The target is alpha-ribazole phosphatase from an unclassified Methanothrix.

Target sequence: MAMRDIRDVMRERGISEEEIVSAAMQLYFPHPGVETREKAEEVFRREMDLALSDPNLALLIYAGVLLEAEGETCNLPNLSSSEYENDLTCLIADEVLGLAIAKYVGGYKGLFDYVRYDKAKPGILSRLGPFMDDVVAGLIGGVSANMYTRATDHAQRR

Starting minibinder sequence: RRRFRKLFLLLIELIEAAASDDDDFGEFARQLKNLFRRLVALQARRERARDSDDDDDDDEDIDEEFNEIDDEFDDLLEEYYFYYIFYNQ

All structures and binding outcomes described here are computed predictions, not laboratory measurements.

Trial 1 combines Arg3Asn, at a site in the binder's N-terminal loop with no lasting target contact, and Ile85Met in helix 3, where isoleucine rests on target Tyr148. Predicted engagement of the target intensifies, and the variant becomes the parent sequence. Asn3 hydrogen-bonds to the backbone of target Thr89, while Met85 keeps Tyr148, adds target Lys109 and Ala145, and forms a backbone hydrogen bond with Lys109. The short polar amide, the longer and more flexible methionine, or both may be responsible.

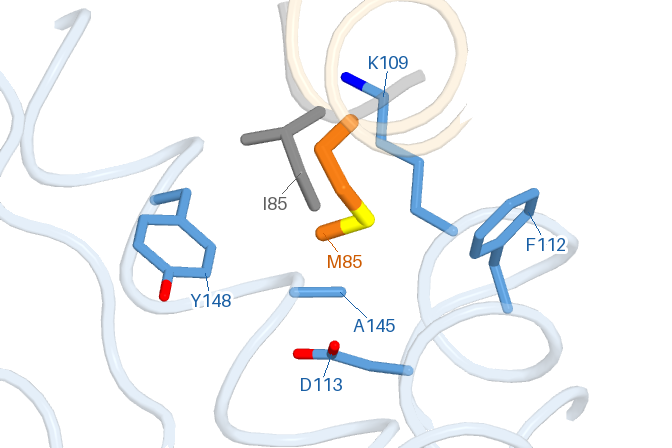
Ile85Met near target Lys109, Ala145 and Tyr148, with the old side chain gray, the new one orange and target residues blue. The close-ups each come from a single predicted structure, whose polar contacts are dashed; the text counts only contacts that most of the models share.

Trial 2 makes Asp59Phe at a helix 3 position with no persistent target contact. Should this replacement be made, recognition of the target is predicted to continue unaltered. Phenylalanine finds no partner either, which probably explains the result, and Asp59 stays.

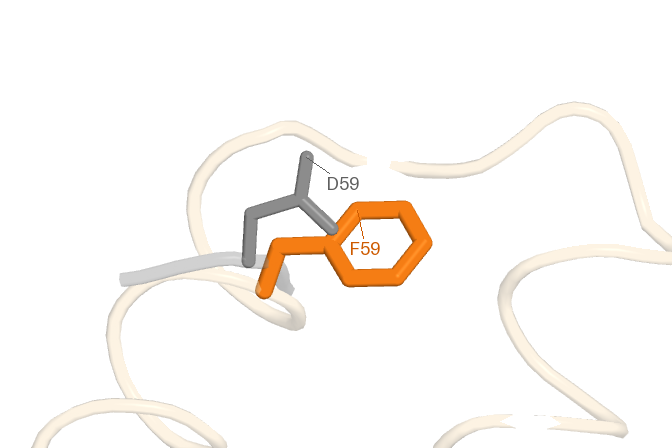
Asp59Phe, with no target residue close enough to draw.

Trial 3 tests Phe73Thr in helix 3, where the ring lies against target Val115 and Lys119. The binder with Phe73Thr is predicted to match the parent sequence, which is retained. Threonine reaches neither residue and several contacts shift elsewhere, suggesting that this ring's packing is dispensable.

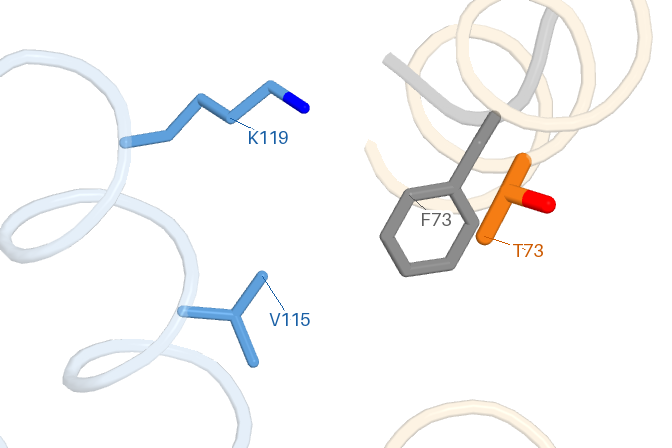
Phe73Thr beside target Val115 and Lys119.

Trial 4 introduces Ala17Val in helix 1, where alanine touches target Tyr108. With valine swapped in, the modelled binder ends up binding much like the parent sequence. Val17 meets the same tyrosine and gains no other partner, so its added bulk appears to offer little. It is not kept.

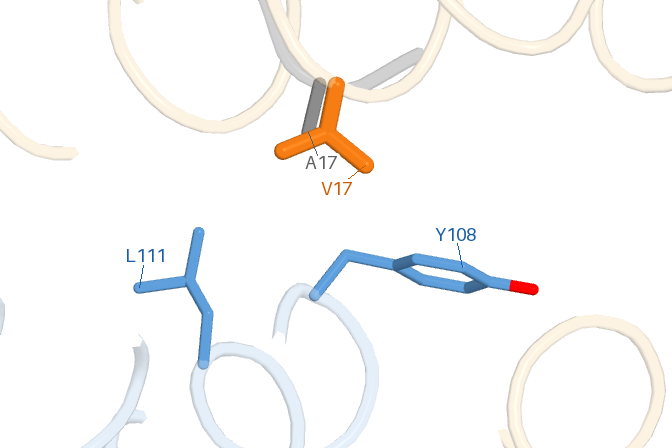
Ala17Val near target Tyr108 and Leu111.

Trial 5 makes Leu14Phe in helix 1, where leucine contacts target Leu111 and Phe112. This variant is expected to bind far more tightly than the parent sequence and takes its place. Phe14 keeps both contacts and adds target Val115, while binder Leu9 gains target Val96. The larger aromatic side chain probably fills this hydrophobic patch better, outweighing losses that include the salt bridge from binder Asp70 to target Lys119.

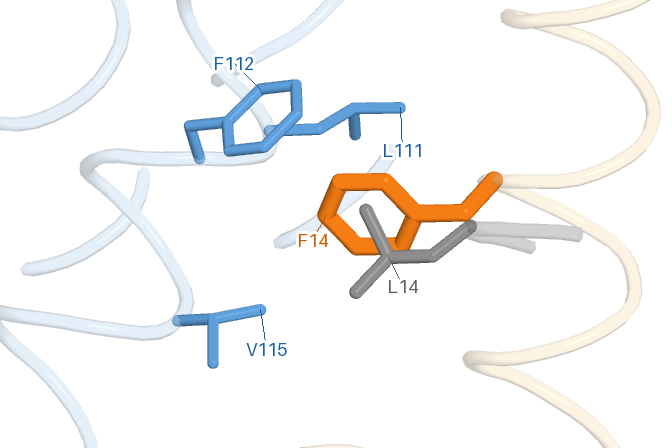
Leu14Phe with target Leu111, Phe112 and Val115.

Trial 6 combines Leu9Ala, Phe14Ile and Ala17Val along helix 1. Leu9 lies against target Glu95, Val96 and Leu99, Phe14 against its hydrophobic patch, and Ala17 against target Tyr108. Predicted engagement wanes sharply, and the set is discarded. Ala9 has no stable contact, Ile14 loses target Phe112, and Val17 stays on Tyr108. Since Ala17Val alone is neutral in trial 4, reduced hydrophobic packing at position 9, 14 or both is the likely cause.

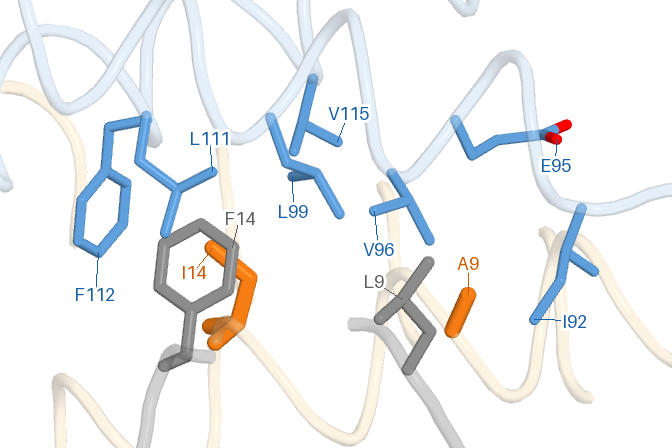
Phe14Ile and Leu9Ala with target Glu95, Val96, Leu99, Leu111, Phe112 and Val115.

Trial 7 brings together Arg2Gln, Tyr84Arg and Asn88Ser. The binder's loop residues Arg2 and Asn88 only graze target Val115 and Lys109, respectively, whereas Tyr84 in helix 3 sits on target Tyr108 and Phe112. Should these replacements be made, recognition is predicted to deteriorate, so none is adopted. Gln2 and Ser88 make no lasting contact. Arg84 keeps Phe112 and gains a salt bridge to target Asp113 and a hydrogen bond to the Lys109 backbone, but leaves Tyr108, and binder Met85 loses target Lys109 and Ala145. The polar gains may not repay the lost packing, although no replacement is isolated.

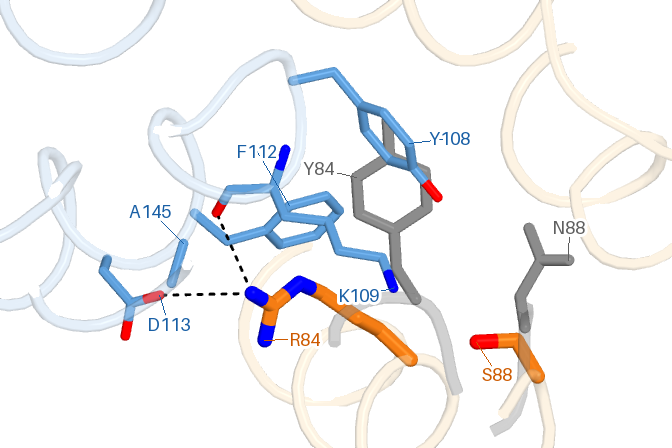
Tyr84Arg and Asn88Ser near target Tyr108, Lys109, Phe112 and Asp113.

Trial 8 tests Leu9Val, Met85Phe and Phe86Met. Leu9 contacts target Glu95, Val96 and Leu99; in helix 3, Met85 contacts target Lys109, Ala145 and Tyr148, and Phe86 contacts target His31 and Tyr148. The resulting binder is predicted to underperform the parent sequence by a wide margin and is dropped. Val9 touches only target Ile92, and Met86 loses Tyr148, while Phe85 keeps its partners and adds a backbone hydrogen bond to His31. Shortening position 9 is again a plausible cause, though the other replacements may contribute.

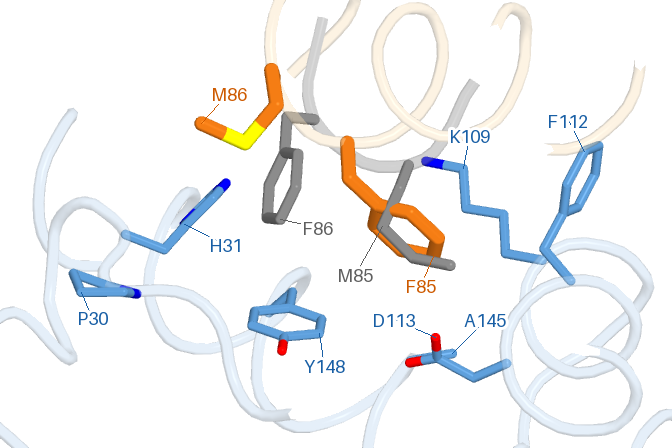
Met85Phe and Phe86Met near target His31, Lys109, Ala145 and Tyr148.

Trial 9 places Asp23Leu in a binder loop, where aspartate has no regular target partner. With leucine swapped in, predicted binding ends up about level with the parent sequence, which stands. Leu23 does reach target Tyr108, but a contact from a presumably mobile loop may be worth little.

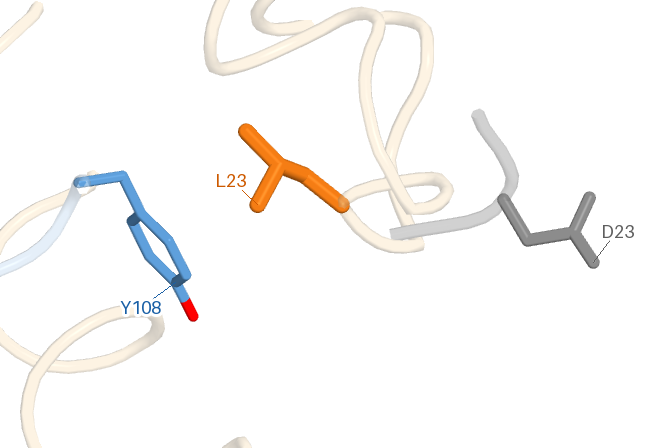
Asp23Leu beside target Tyr108, with the old binder overlaid on the new pose.

Trial 10 pairs Lys33Arg in helix 2 with Leu76Val in helix 3, where neither original residue engages the target. The variant is expected to bind about as well as the parent sequence and is not carried forward. Both replacements are conservative and remain out of contact, consistent with that result.

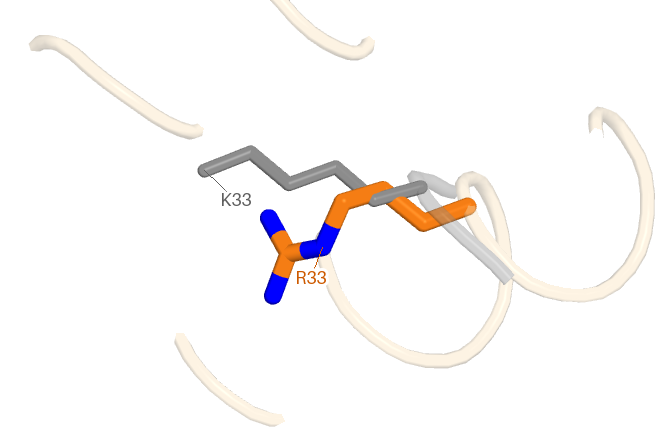
Lys33Arg, with no target residue within drawing range.

Trial 11 makes Ser52Glu at a binder loop position without sustained target contact. Predicted engagement persists essentially unchanged, and Ser52 is retained. The added negative charge apparently has nothing on the target to pair with.

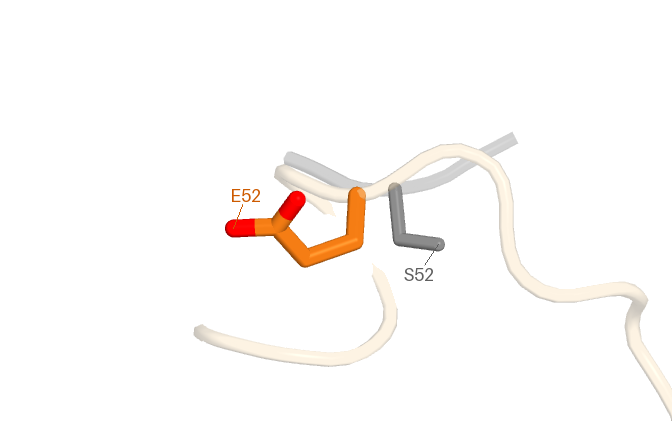
Ser52Glu, with no target residue near enough to show.

Trial 12 tests Phe4Ile in helix 1, where the ring has no consistent target partner. Should Phe4Ile be made, recognition is predicted to continue much as before, so the parent sequence stays. Ile4 also lacks a partner. Neighbouring binder Arg5 loses its packing against target Cys90 and Ile92, suggesting that those contacts contribute little.

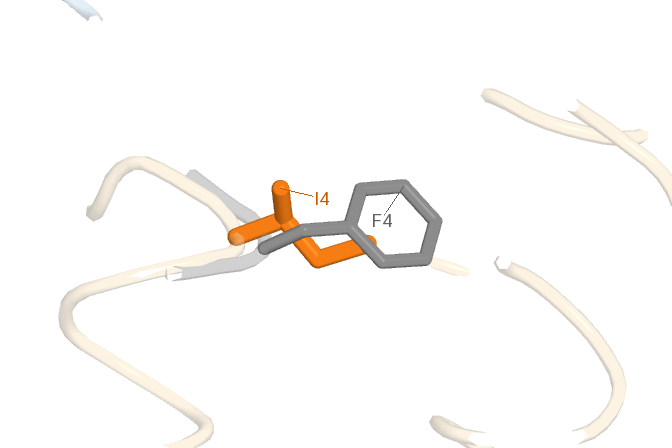
Phe4Ile, with no target residue close enough to appear.

Trial 13 combines Asp74Tyr and Tyr80Phe in helix 3. Asp74 forms a salt bridge with target Lys119, and Tyr80 just brushes target Phe112. The binder with both is predicted to underperform the parent sequence and is set aside. Tyr74 trades the salt bridge for packing against target Val115 and Lys119, while Phe80 remains marginal. Losing the charge pair or the Tyr80 hydroxyl could be the cost, but the contacts do not settle which.

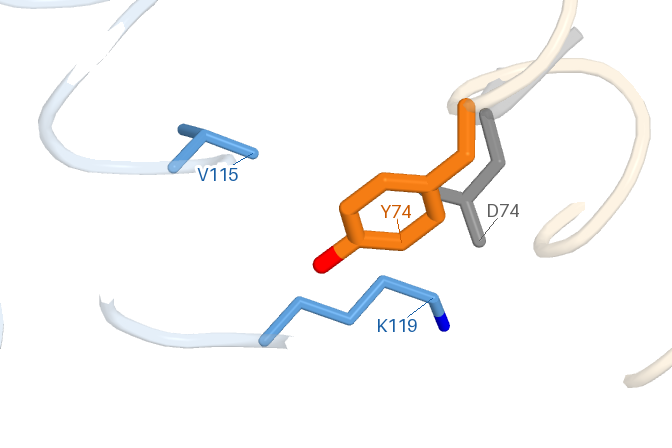
Asp74Tyr beside target Val115 and Lys119.

Trial 14 joins Arg50Glu in helix 2 to Asp59Phe in helix 3, two sites lacking stable target contacts. With both swapped in, the modelled binder ends up binding like the parent sequence, and neither is kept. The new side chains also miss the target, which may be why even a charge reversal is tolerated.

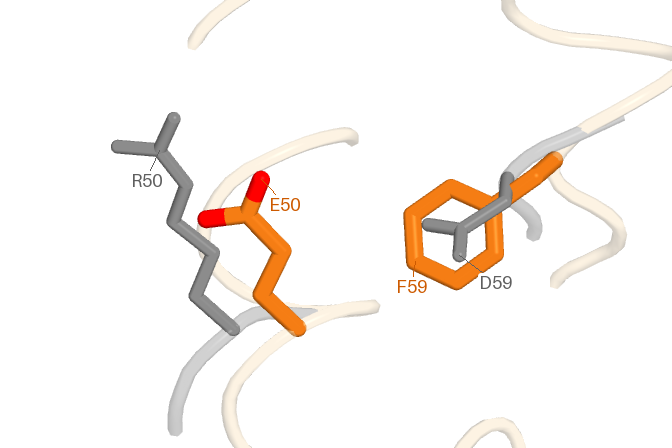
Arg50Glu and Asp59Phe, with no target residue near enough to draw.

Trial 15 makes Arg5Met and Lys6Glu in helix 1. Arg5 touches target Cys90 and Ile92 and hydrogen-bonds to the Cys90 backbone, while Lys6 forms a salt bridge with target Glu95. The variant is expected to bind about as well as the parent sequence, which is retained. Met5 keeps only Ile92, and Glu6 puts a like charge against Glu95. These contacts do not explain the tolerance, but neither polar interaction appears essential.

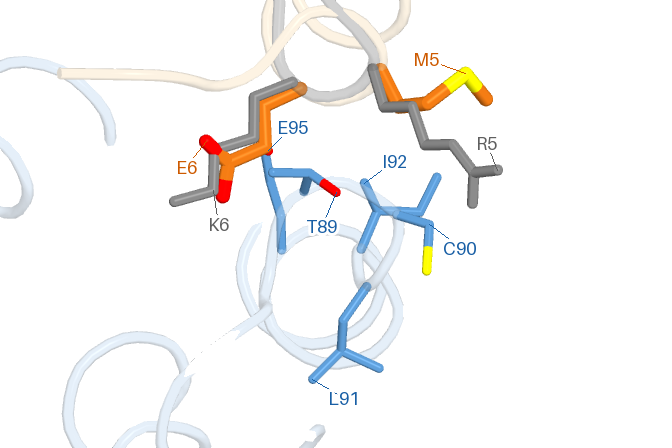
Lys6Glu and Arg5Met near target Cys90, Ile92 and Glu95.

Trial 16 pairs Lys6Val, at the salt bridge to target Glu95, with Asn88Asp, at the loop residue that skims target Lys109. Predicted engagement wanes greatly, and both are rejected. Val6 contacts target Val115 instead, Asp88 has no lasting partner, and binder Asn3 and Leu10 lose their hydrogen bond to target Thr89 and packing against target Leu99, respectively. Given trial 15, the missing salt bridge alone is an unlikely explanation. Branched valine may unsettle the start of helix 1, though an effect of Asp88 cannot be excluded.

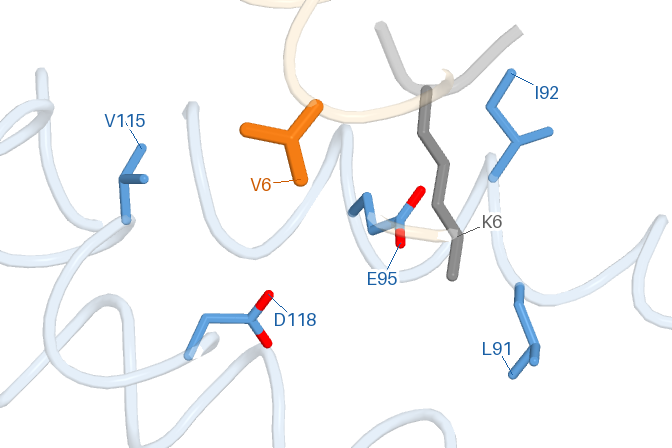
Lys6Val near target Glu95, Val115 and Asp118.

Trial 17 combines Ala17Ile, Lys33Arg and Asp74Tyr. Ala17 touches target Tyr108, Lys33 has no target partner, and Asp74 pairs with target Lys119. This binder is predicted to outbind the parent sequence, and all three replacements are carried forward. Ile17 spans target Tyr108 and Phe112, Arg33 stays out of contact, and Tyr74 lies on target Val115 and Lys119. Binder Asn3 also gains a hydrogen bond to the backbone of target Leu91. Isoleucine may help by reaching a ring that valine misses, and the other replacements appear in trials 10 and 13 without a gain, but Ala17Ile is not tested alone.

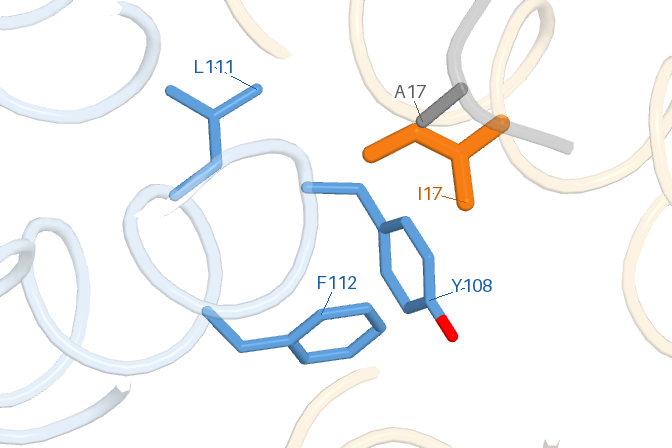
Ala17Ile with target Tyr108, Leu111 and Phe112.

Trial 18 tests Glu13Ile and Phe14Met in helix 1. Glu13 forms a salt bridge with target Lys103, and Phe14 covers target Leu111, Phe112 and Val115. The variant is expected to bind far less tightly than the parent sequence and is not adopted. Ile13 makes only glancing contact with target Leu99, and Met14 retains only Phe112. Loss of the charge pair, poorer coverage of the hydrophobic patch, or both probably account for the decline.

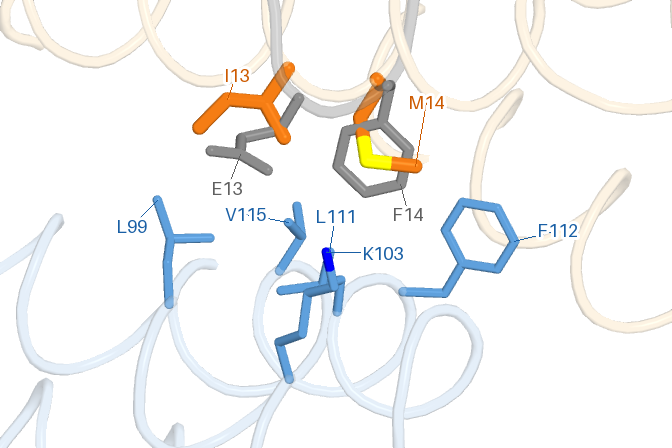
Phe14Met and Glu13Ile with target Leu99, Lys103, Leu111, Phe112 and Val115.

The best design overall comes from trial 17 and carries Arg3Asn, Leu14Phe, Ala17Ile, Lys33Arg, Asp74Tyr and Ile85Met. It is predicted to bind far better than the starting design, and its interface is modelled with confidence.

Final sequence: RRNFRKLFLLLIEFIEIAASDDDDFGEFARQLRNLFRRLVALQARRERARDSDDDDDDDEDIDEEFNEIDDEFYDLLEEYYFYYMFYNQ

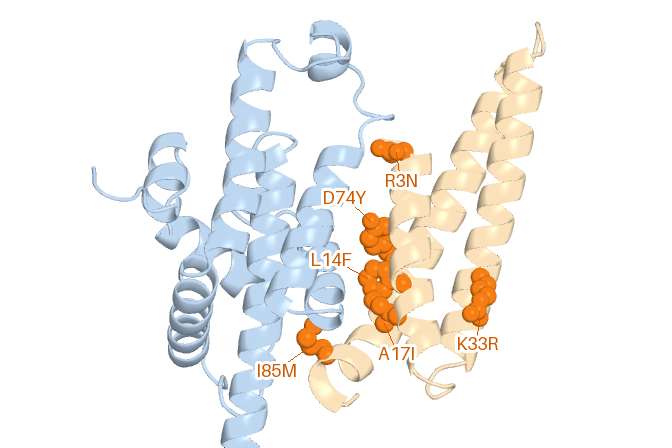
The whole final complex, with the target pale blue, the binder pale orange and side chains that differ from the start as orange spheres.

The predictions favor a binder that covers target Tyr108, Leu111, Phe112 and Val115 with large hydrophobic side chains. Phenylalanine at binder position 14 has the clearest support, accompanied by isoleucine at 17 and tyrosines at 81 and 84. Evidence from combined replacements also favors leucine at 9 against target Val96 and Leu99, methionine at 85 against target Ala145 and Tyr148, and an aromatic ring at 86 against target His31 and Tyr148. On similar evidence, the preferred polar residues are asparagine at 3, for hydrogen bonds to the target backbone, and glutamate at 13, opposite target Lys103.

The predictions disfavor combinations that shorten position 9, remove the ring at 14, or place arginine at 84 or valine at 6. Position 74 can hold aspartate or tyrosine depending on context, while the replacements tried at noncontacting positions 4, 50, 52, 59 and 76 bring no predicted benefit.